Scientist: The target is a helix-turn-helix transcriptional regulator from Acinetobacter: MDKMNKESLANSLMSIVDALSCIVGKNIEVVIHDLTNPNHSIIKILNGHLSGRKEGDSVLNIPDHDLGSIGLLVDQNKNVSNPQVFKGYETKVAGRIFTSSTVIYKDENQQPIFAMCFNADQKILETAKNLLSQLLPRDESLAIEESEHTLQKKIAEIIHFALPQHNILNTKRSKAEKIEIVKVMQTQGLFLVRGGVEAAANALGVTRYTIYNYLEEIKTKPI

The starting binder is a nanobody: QVQLQESGGGLVQAGGSLRLSCAASGIDLNRNLMAWYRQTPGKQRERIAIIFSRGITSYVDSVKGRFTISRDDAKNTMYLQMNSLIPEDTAVYYCNLKTIKDNEVQQFWGRGTQVTVSS

Predicted complex (target, then binder):
């Protein structure tokens, strides 16, 4: 890889993060990794207090289920785009839930050279959601309780209908199989009801963010 | 189809050594993230050593300098050399492999092997 090309890319990424520093909220961590120096990969970080990280820290201290971080370190060697983008995946760190996205830049030999990672702390959003819920009228909560019984029955019926078409006893399902099940759930109106996304995620053993990603795939790439 | 099988656990005196092996079938470990975890009773499973697709290794502080993770790509086998063992190392040790398929993390676990360090 050309030294000028790598240096030019690094300058571009640093400029992007500088531009973001004035507008991103304190709940969003932004990290630039130099993956050619993995033991001291972080060359720029905004809001590192969210993860406890700082400049000079290593990409090698990854969370167990972080799709973006694992994508930086696993040789996929398939027909993946450059840069490669993982969008809207869930990261769990010390009991906190982050919504994350990662962009991986690779050289001509498909070797990662830089990454830009975004981690949004969901705790602040959950707190705001809970506060807004406490402001709802009390008479609405009684109506919600009655419709909640009907809603849960409807959700269970849709899930039961969607799963028997794909062998309910099979606990190992491919992504393509899960997407087909999500298609059936969508046709049955599951995602028009409150709690439908969470119910689908539980039924398929995935996160809510995985369900949203599947729905986006169905919308943009009809299977 | 992917299987991980640990071996080499057992009873050992403090100050002794053991070498754990993890044989993989159905997937190449040289392209993937491999790790050793351990679990003591009543505690959460802890990742103690990790080896990346390019052979770069990382360890938790409690085992640095005493444990060495390695792999033999020809045998598709990962190893953990454990030296200077102490009773606190007593645990069930698990082999773990992580890969990405269809933009999702897949992980595979071995059955575990018991290591007991007597004083």

How does it sit?

Colleague: The structures are computed, and every outcome is a prediction drawn from a modelled interface, not a measurement. Numbering is sequential along each chain. The binder's CDR2 lies against target P38, L60 and L73, CDR3 covers target H65, L67 and I70, and CDR1 meets target D75. Framework residues Y37 and R47 make polar contacts with target D64.

Scientist: What does E104->P in CDR3 do?

Colleague: It gives a predicted loss. The glutamate only grazes target L67, yet with proline the binder cannot be placed reliably. Proline may restrict the loop's shape, but there are no new contacts to check that against.

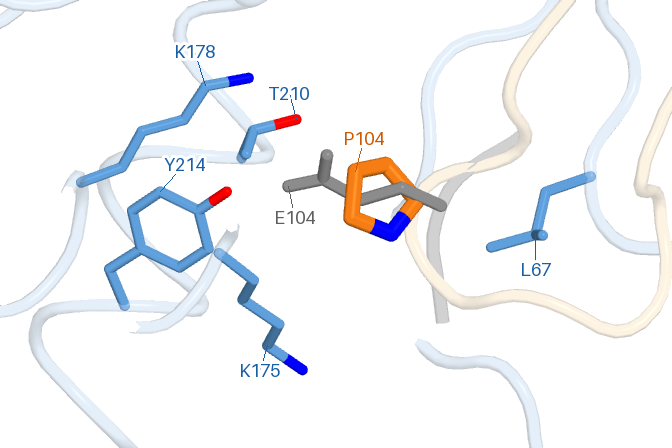
E104->P laid onto the parent's pose near target L67, K175 and Y214, with the old side chain gray, the new one orange and target residues blue. In every panel, a dashed line is a polar contact in that particular model; a bond that most other predictions lack is treated as absent in the text.

Scientist: And I50->L in CDR2?

Colleague: Predicted binding is about level, so the parent stays. Leucine rests against target L60, where isoleucine has no lasting contact, but that extra hydrophobic touch brings no evident benefit.

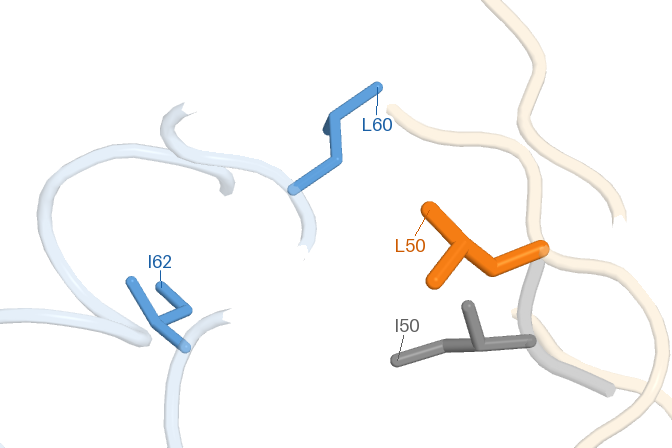
I50->L beside target L60 and I62.

Scientist: What about D28->I + R31->N + L33->A + F52->Y, across CDR1 and CDR2?

Colleague: Together they bring a predicted gain and become the parent. Binder position 28 still has no stable contact, N31 loses arginine's backbone hydrogen bond to target D75, and A33, like leucine, only brushes the surface. Y52 keeps the aromatic packing on target L60 and L73. The binder shifts, and its Q107 loses a hydrogen bond to target H65, while its S53 gains backbone hydrogen bonds to target L73 and D75 and packing on V74. That fit may explain the gain, though no single change can be credited.

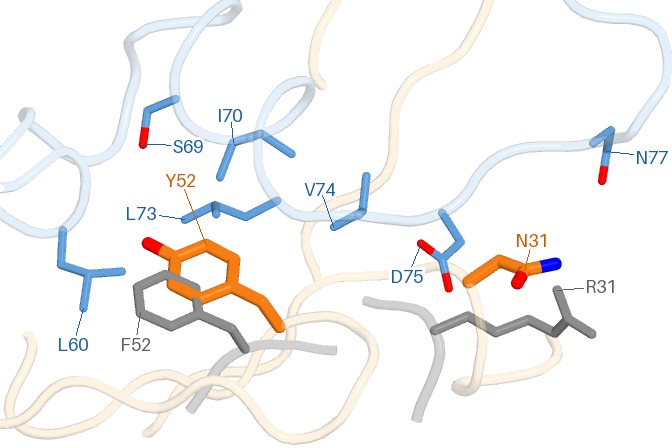
F52->Y and R31->N with target L60, L73, V74, D75 and N77.

Scientist: How does V105->P in CDR3 fare?

Colleague: The result is a predicted loss. Proline adds target I70 to valine's contact with L67, but the pose moves. Binder S53 loses its backbone pairing with target L73, and binder I100 leaves target L67, which probably outweighs the addition.

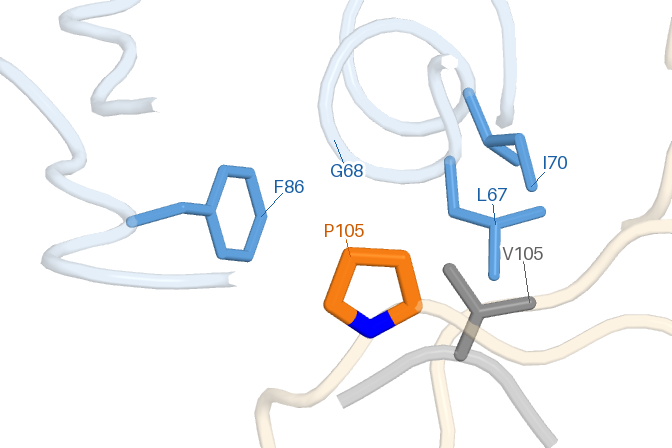
V105->P near target L67, I70 and F86.

Scientist: And V105->L?

Colleague: That is a large predicted gain, and it is carried forward. Leucine spans target D66, L67 and I70, where valine reaches only L67. Binder A33 also settles on target I70, and binder S58 and N103 gain hydrogen bonds to the target's L60 backbone and Q84, respectively. A longer hydrophobic side chain seems to fill this patch without proline's backbone constraint.

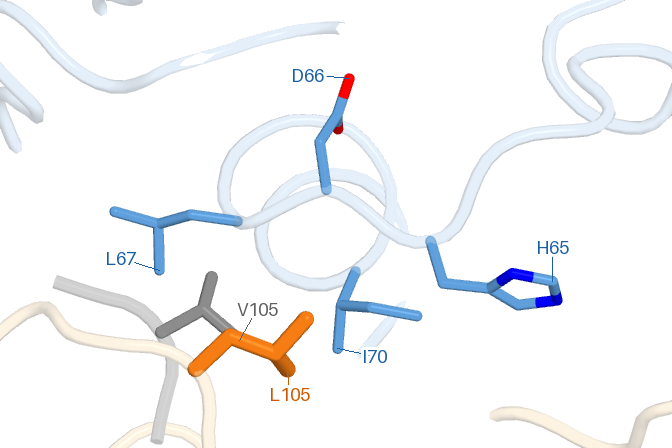
V105->L with target H65, D66, L67 and I70.

Scientist: What comes of Y52->L + S53->K + L105->P + Q106->E, in CDR2 and CDR3?

Colleague: A large predicted loss. In a shifted pose, binder L52 gives up target L60, K53 loses serine's hydrogen bonds to the target backbone, and P105 drops target D66. Binder E106 merely skims target I70. Both loops lose contacts, so the blame cannot be apportioned.

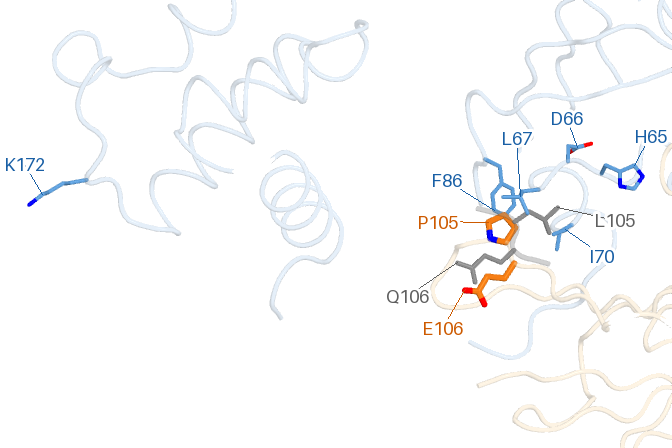
L105->P and Q106->E near target D66, L67 and I70.

Scientist: How about I56->V in CDR2?

Colleague: This round also shows a large predicted loss. Valine keeps target L60 and adds P38, so its own contacts don't explain it. The cost may lie nearby, as binder S53 loses its backbone-to-backbone bond with target L73, despite another hydrogen bond there, and binder R54 stops packing against target D75.

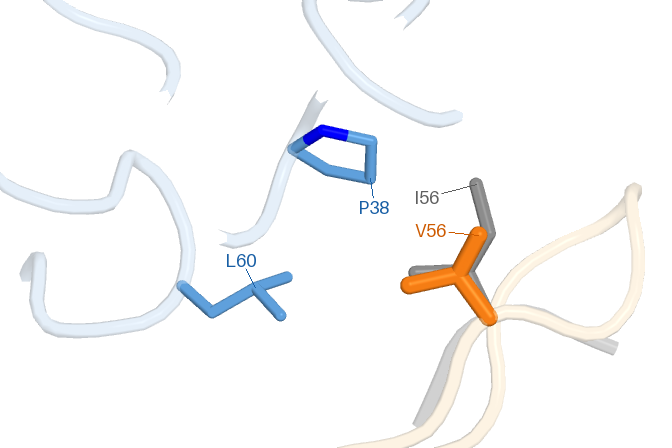
I56->V beside target P38 and L60.

Scientist: What does N103->H in CDR3 do?

Colleague: It leads to a predicted loss. Histidine stays against target F86 but lacks asparagine's hydrogen bond to target Q84. The small amide presumably meets that polar partner better than a ring can.

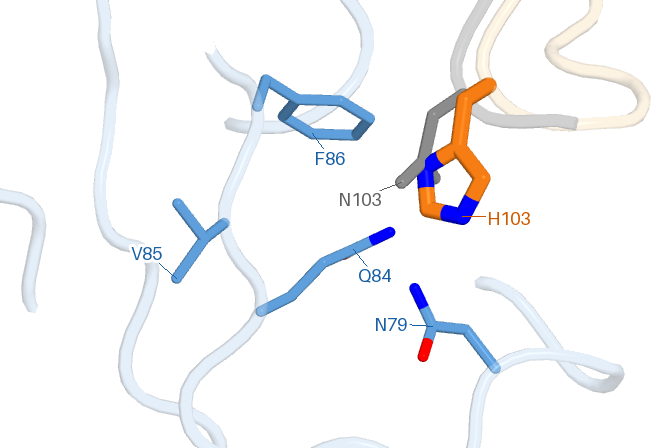
N103->H with target Q84, V85 and F86.

Scientist: And S58->K in CDR2?

Colleague: A predicted gain makes this the new parent. Serine hydrogen-bonds to the backbone of target L60. Lysine instead lies along L60, bonds to the backbone of target I62 and forms a salt bridge with target D64. Its hydrocarbon stem and positive tip appear to suit a greasy spot beside an acid. Binder Y52 and I56 come off target L60, while binder I50 meets target D64 and binder E104 meets target Y214.

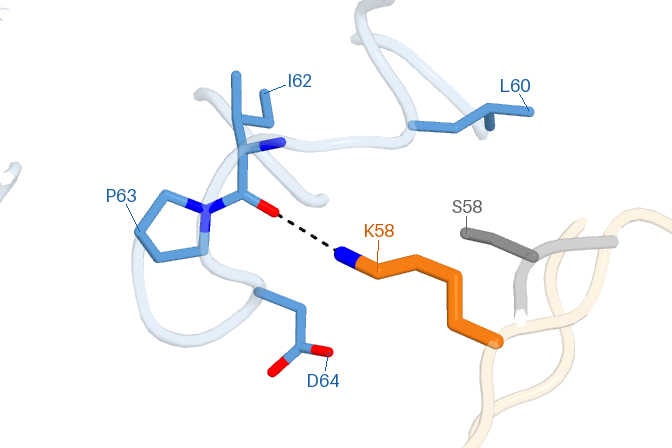
S58->K with target L60, I62, P63 and D64.

Scientist: What happens with N31->D + I50->L + Y52->F + S53->V, in CDR1 and CDR2?

Colleague: The predicted loss is large, and no dependable pose emerges. In the parent, these residues engage target D64, L73 through D75, and N77. Aspartate might repel target D75, or branched valine might crowd the target backbone, but this round separates neither idea from the other changes.

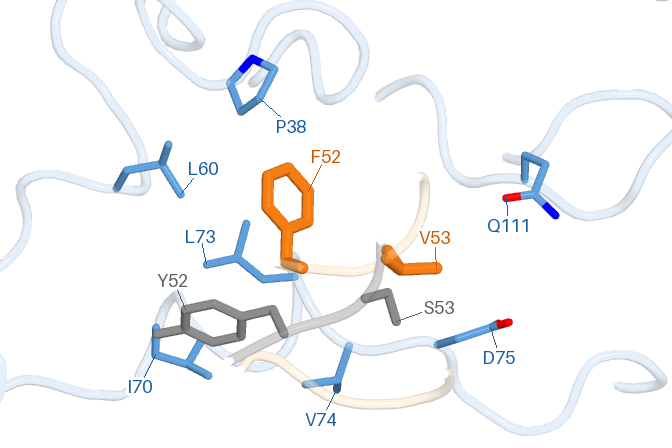
Y52->F and S53->V near target L73, V74 and D75.

Scientist: And S53->E alone?

Colleague: It is enough for a large predicted loss. Serine nestles against target V74 and D75 and bonds to the backbone of L73 and D75. Glutamate holds none of these, the binder shifts, and its N31 loses target D75 and N77. The site probably lacks room, and a negative charge beside D75 may add to the trouble.

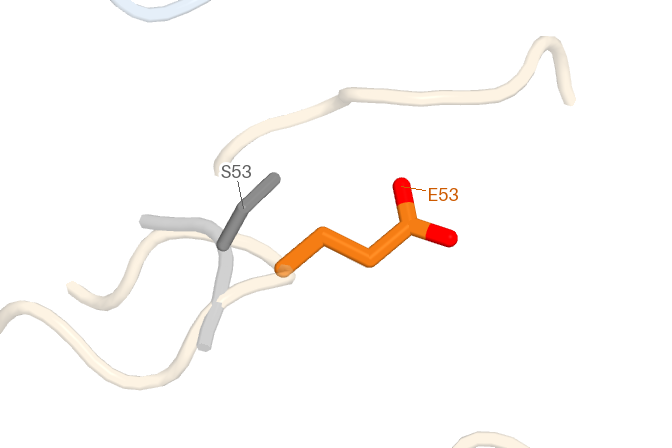
S53->E with the old binder laid onto the new pose and no target residue close enough to draw.

Scientist: How does I100->M in CDR3 turn out?

Colleague: As a large predicted loss. Isoleucine touches target L67, I70 and F86 together, whereas methionine misses I70, as does binder A33 now. The compact, branched shape seems to matter beyond hydrophobicity alone.

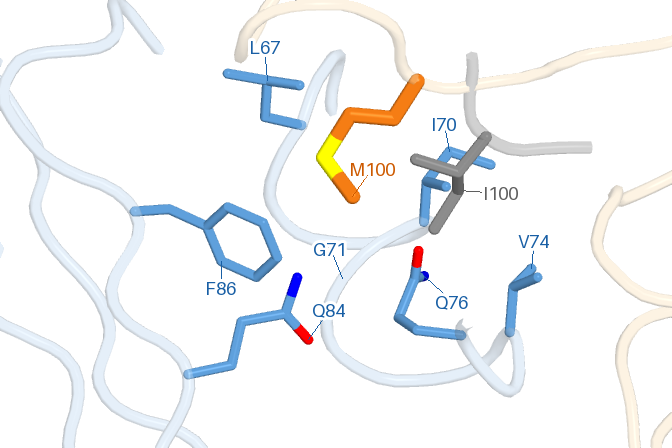
I100->M among target L67, I70 and F86.

Scientist: What about Y52->D + S53->T + D102->F + E104->Q, across CDR2 and CDR3?

Colleague: They produce a large predicted loss, with the binder's placement uncertain. In the parent, binder Y52 and S53 hold target L73 through D75, and binder D102 contacts target K175. Binder E104 forms a salt bridge with target K178 and a hydrogen bond with Y214. Removing an aromatic ring and two acids near lysines could all hurt, but their shares are unknown.

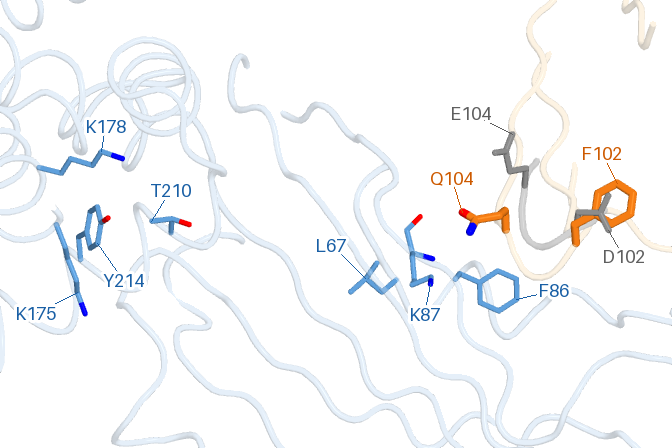
E104->Q and D102->F near target K175, K178 and Y214.

Scientist: And R54->S in CDR2?

Colleague: There is a large predicted loss. Arginine pairs with the charge of target D75 and leans on Q111, while serine offers only a hydrogen bond to the backbone of target L73. Binder S53 also loses its backbone pairing there, suggesting that the salt bridge helps seat the loop.

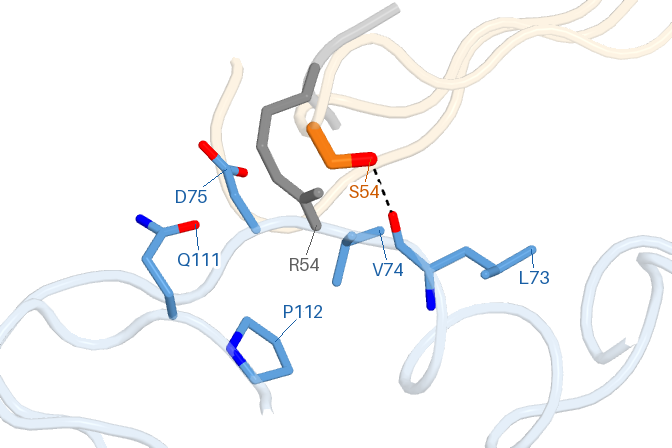
R54->S with target L73, D75 and Q111.

Scientist: What does S53->H do?

Colleague: It too gives a large predicted loss. Histidine keeps none of serine's contacts with target L73 through D75, and the pose moves, taking binder A33 off target I70 and binder I50 off target D64. Since histidine and glutamate differ in charge, their bulk is the likelier shared problem.

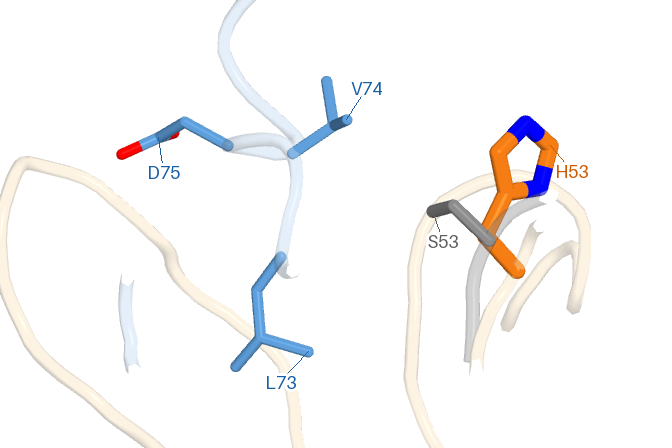
S53->H beside target L73, V74 and D75.

Scientist: Which design comes out best overall?

Colleague: The one carrying D28->I + R31->N + L33->A + F52->Y + S58->K + V105->L. It shows a large predicted gain over the start, and its interface is modelled with confidence: QVQLQESGGGLVQAGGSLRLSCAASGIILNNNAMAWYRQTPGKQRERIAIIYSRGITKYVDSVKGRFTISRDDAKNTMYLQMNSLIPEDTAVYYCNLKTIKDNELQQFWGRGTQVTVSS

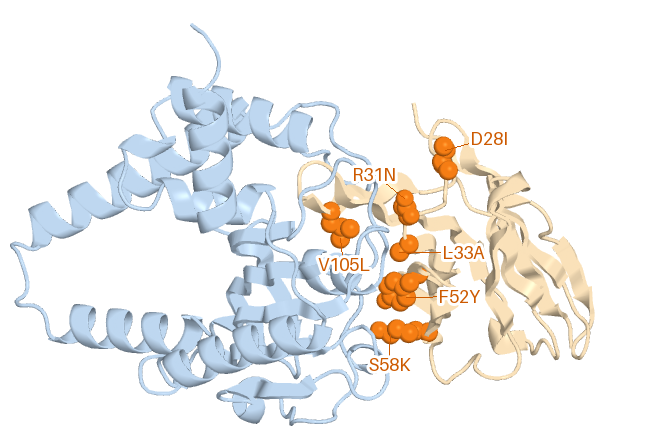
The whole final complex, with the target pale blue, the binder pale orange and side chains that differ from the start as orange spheres.

Scientist: So what does this target want from a binder?

Colleague: The predictions favor branched hydrophobic side chains, binder I100 and L105, over target L67 and I70, with the amide of binder N103 reaching target Q84. In CDR2 they favor a small S53 against the backbone of target L73 through D75, isoleucine over valine at 56, and long positive side chains, R54 and K58, facing target D75 and D64. An aromatic at binder 52 and acids at 102 and 104, near target K175 and K178, also belong to the favored interface, though that evidence comes mostly from combined changes. The predictions argue against bulk at binder 53, proline at 104 or 105, and assuming that a similar side chain is a safe swap at 56 or 100.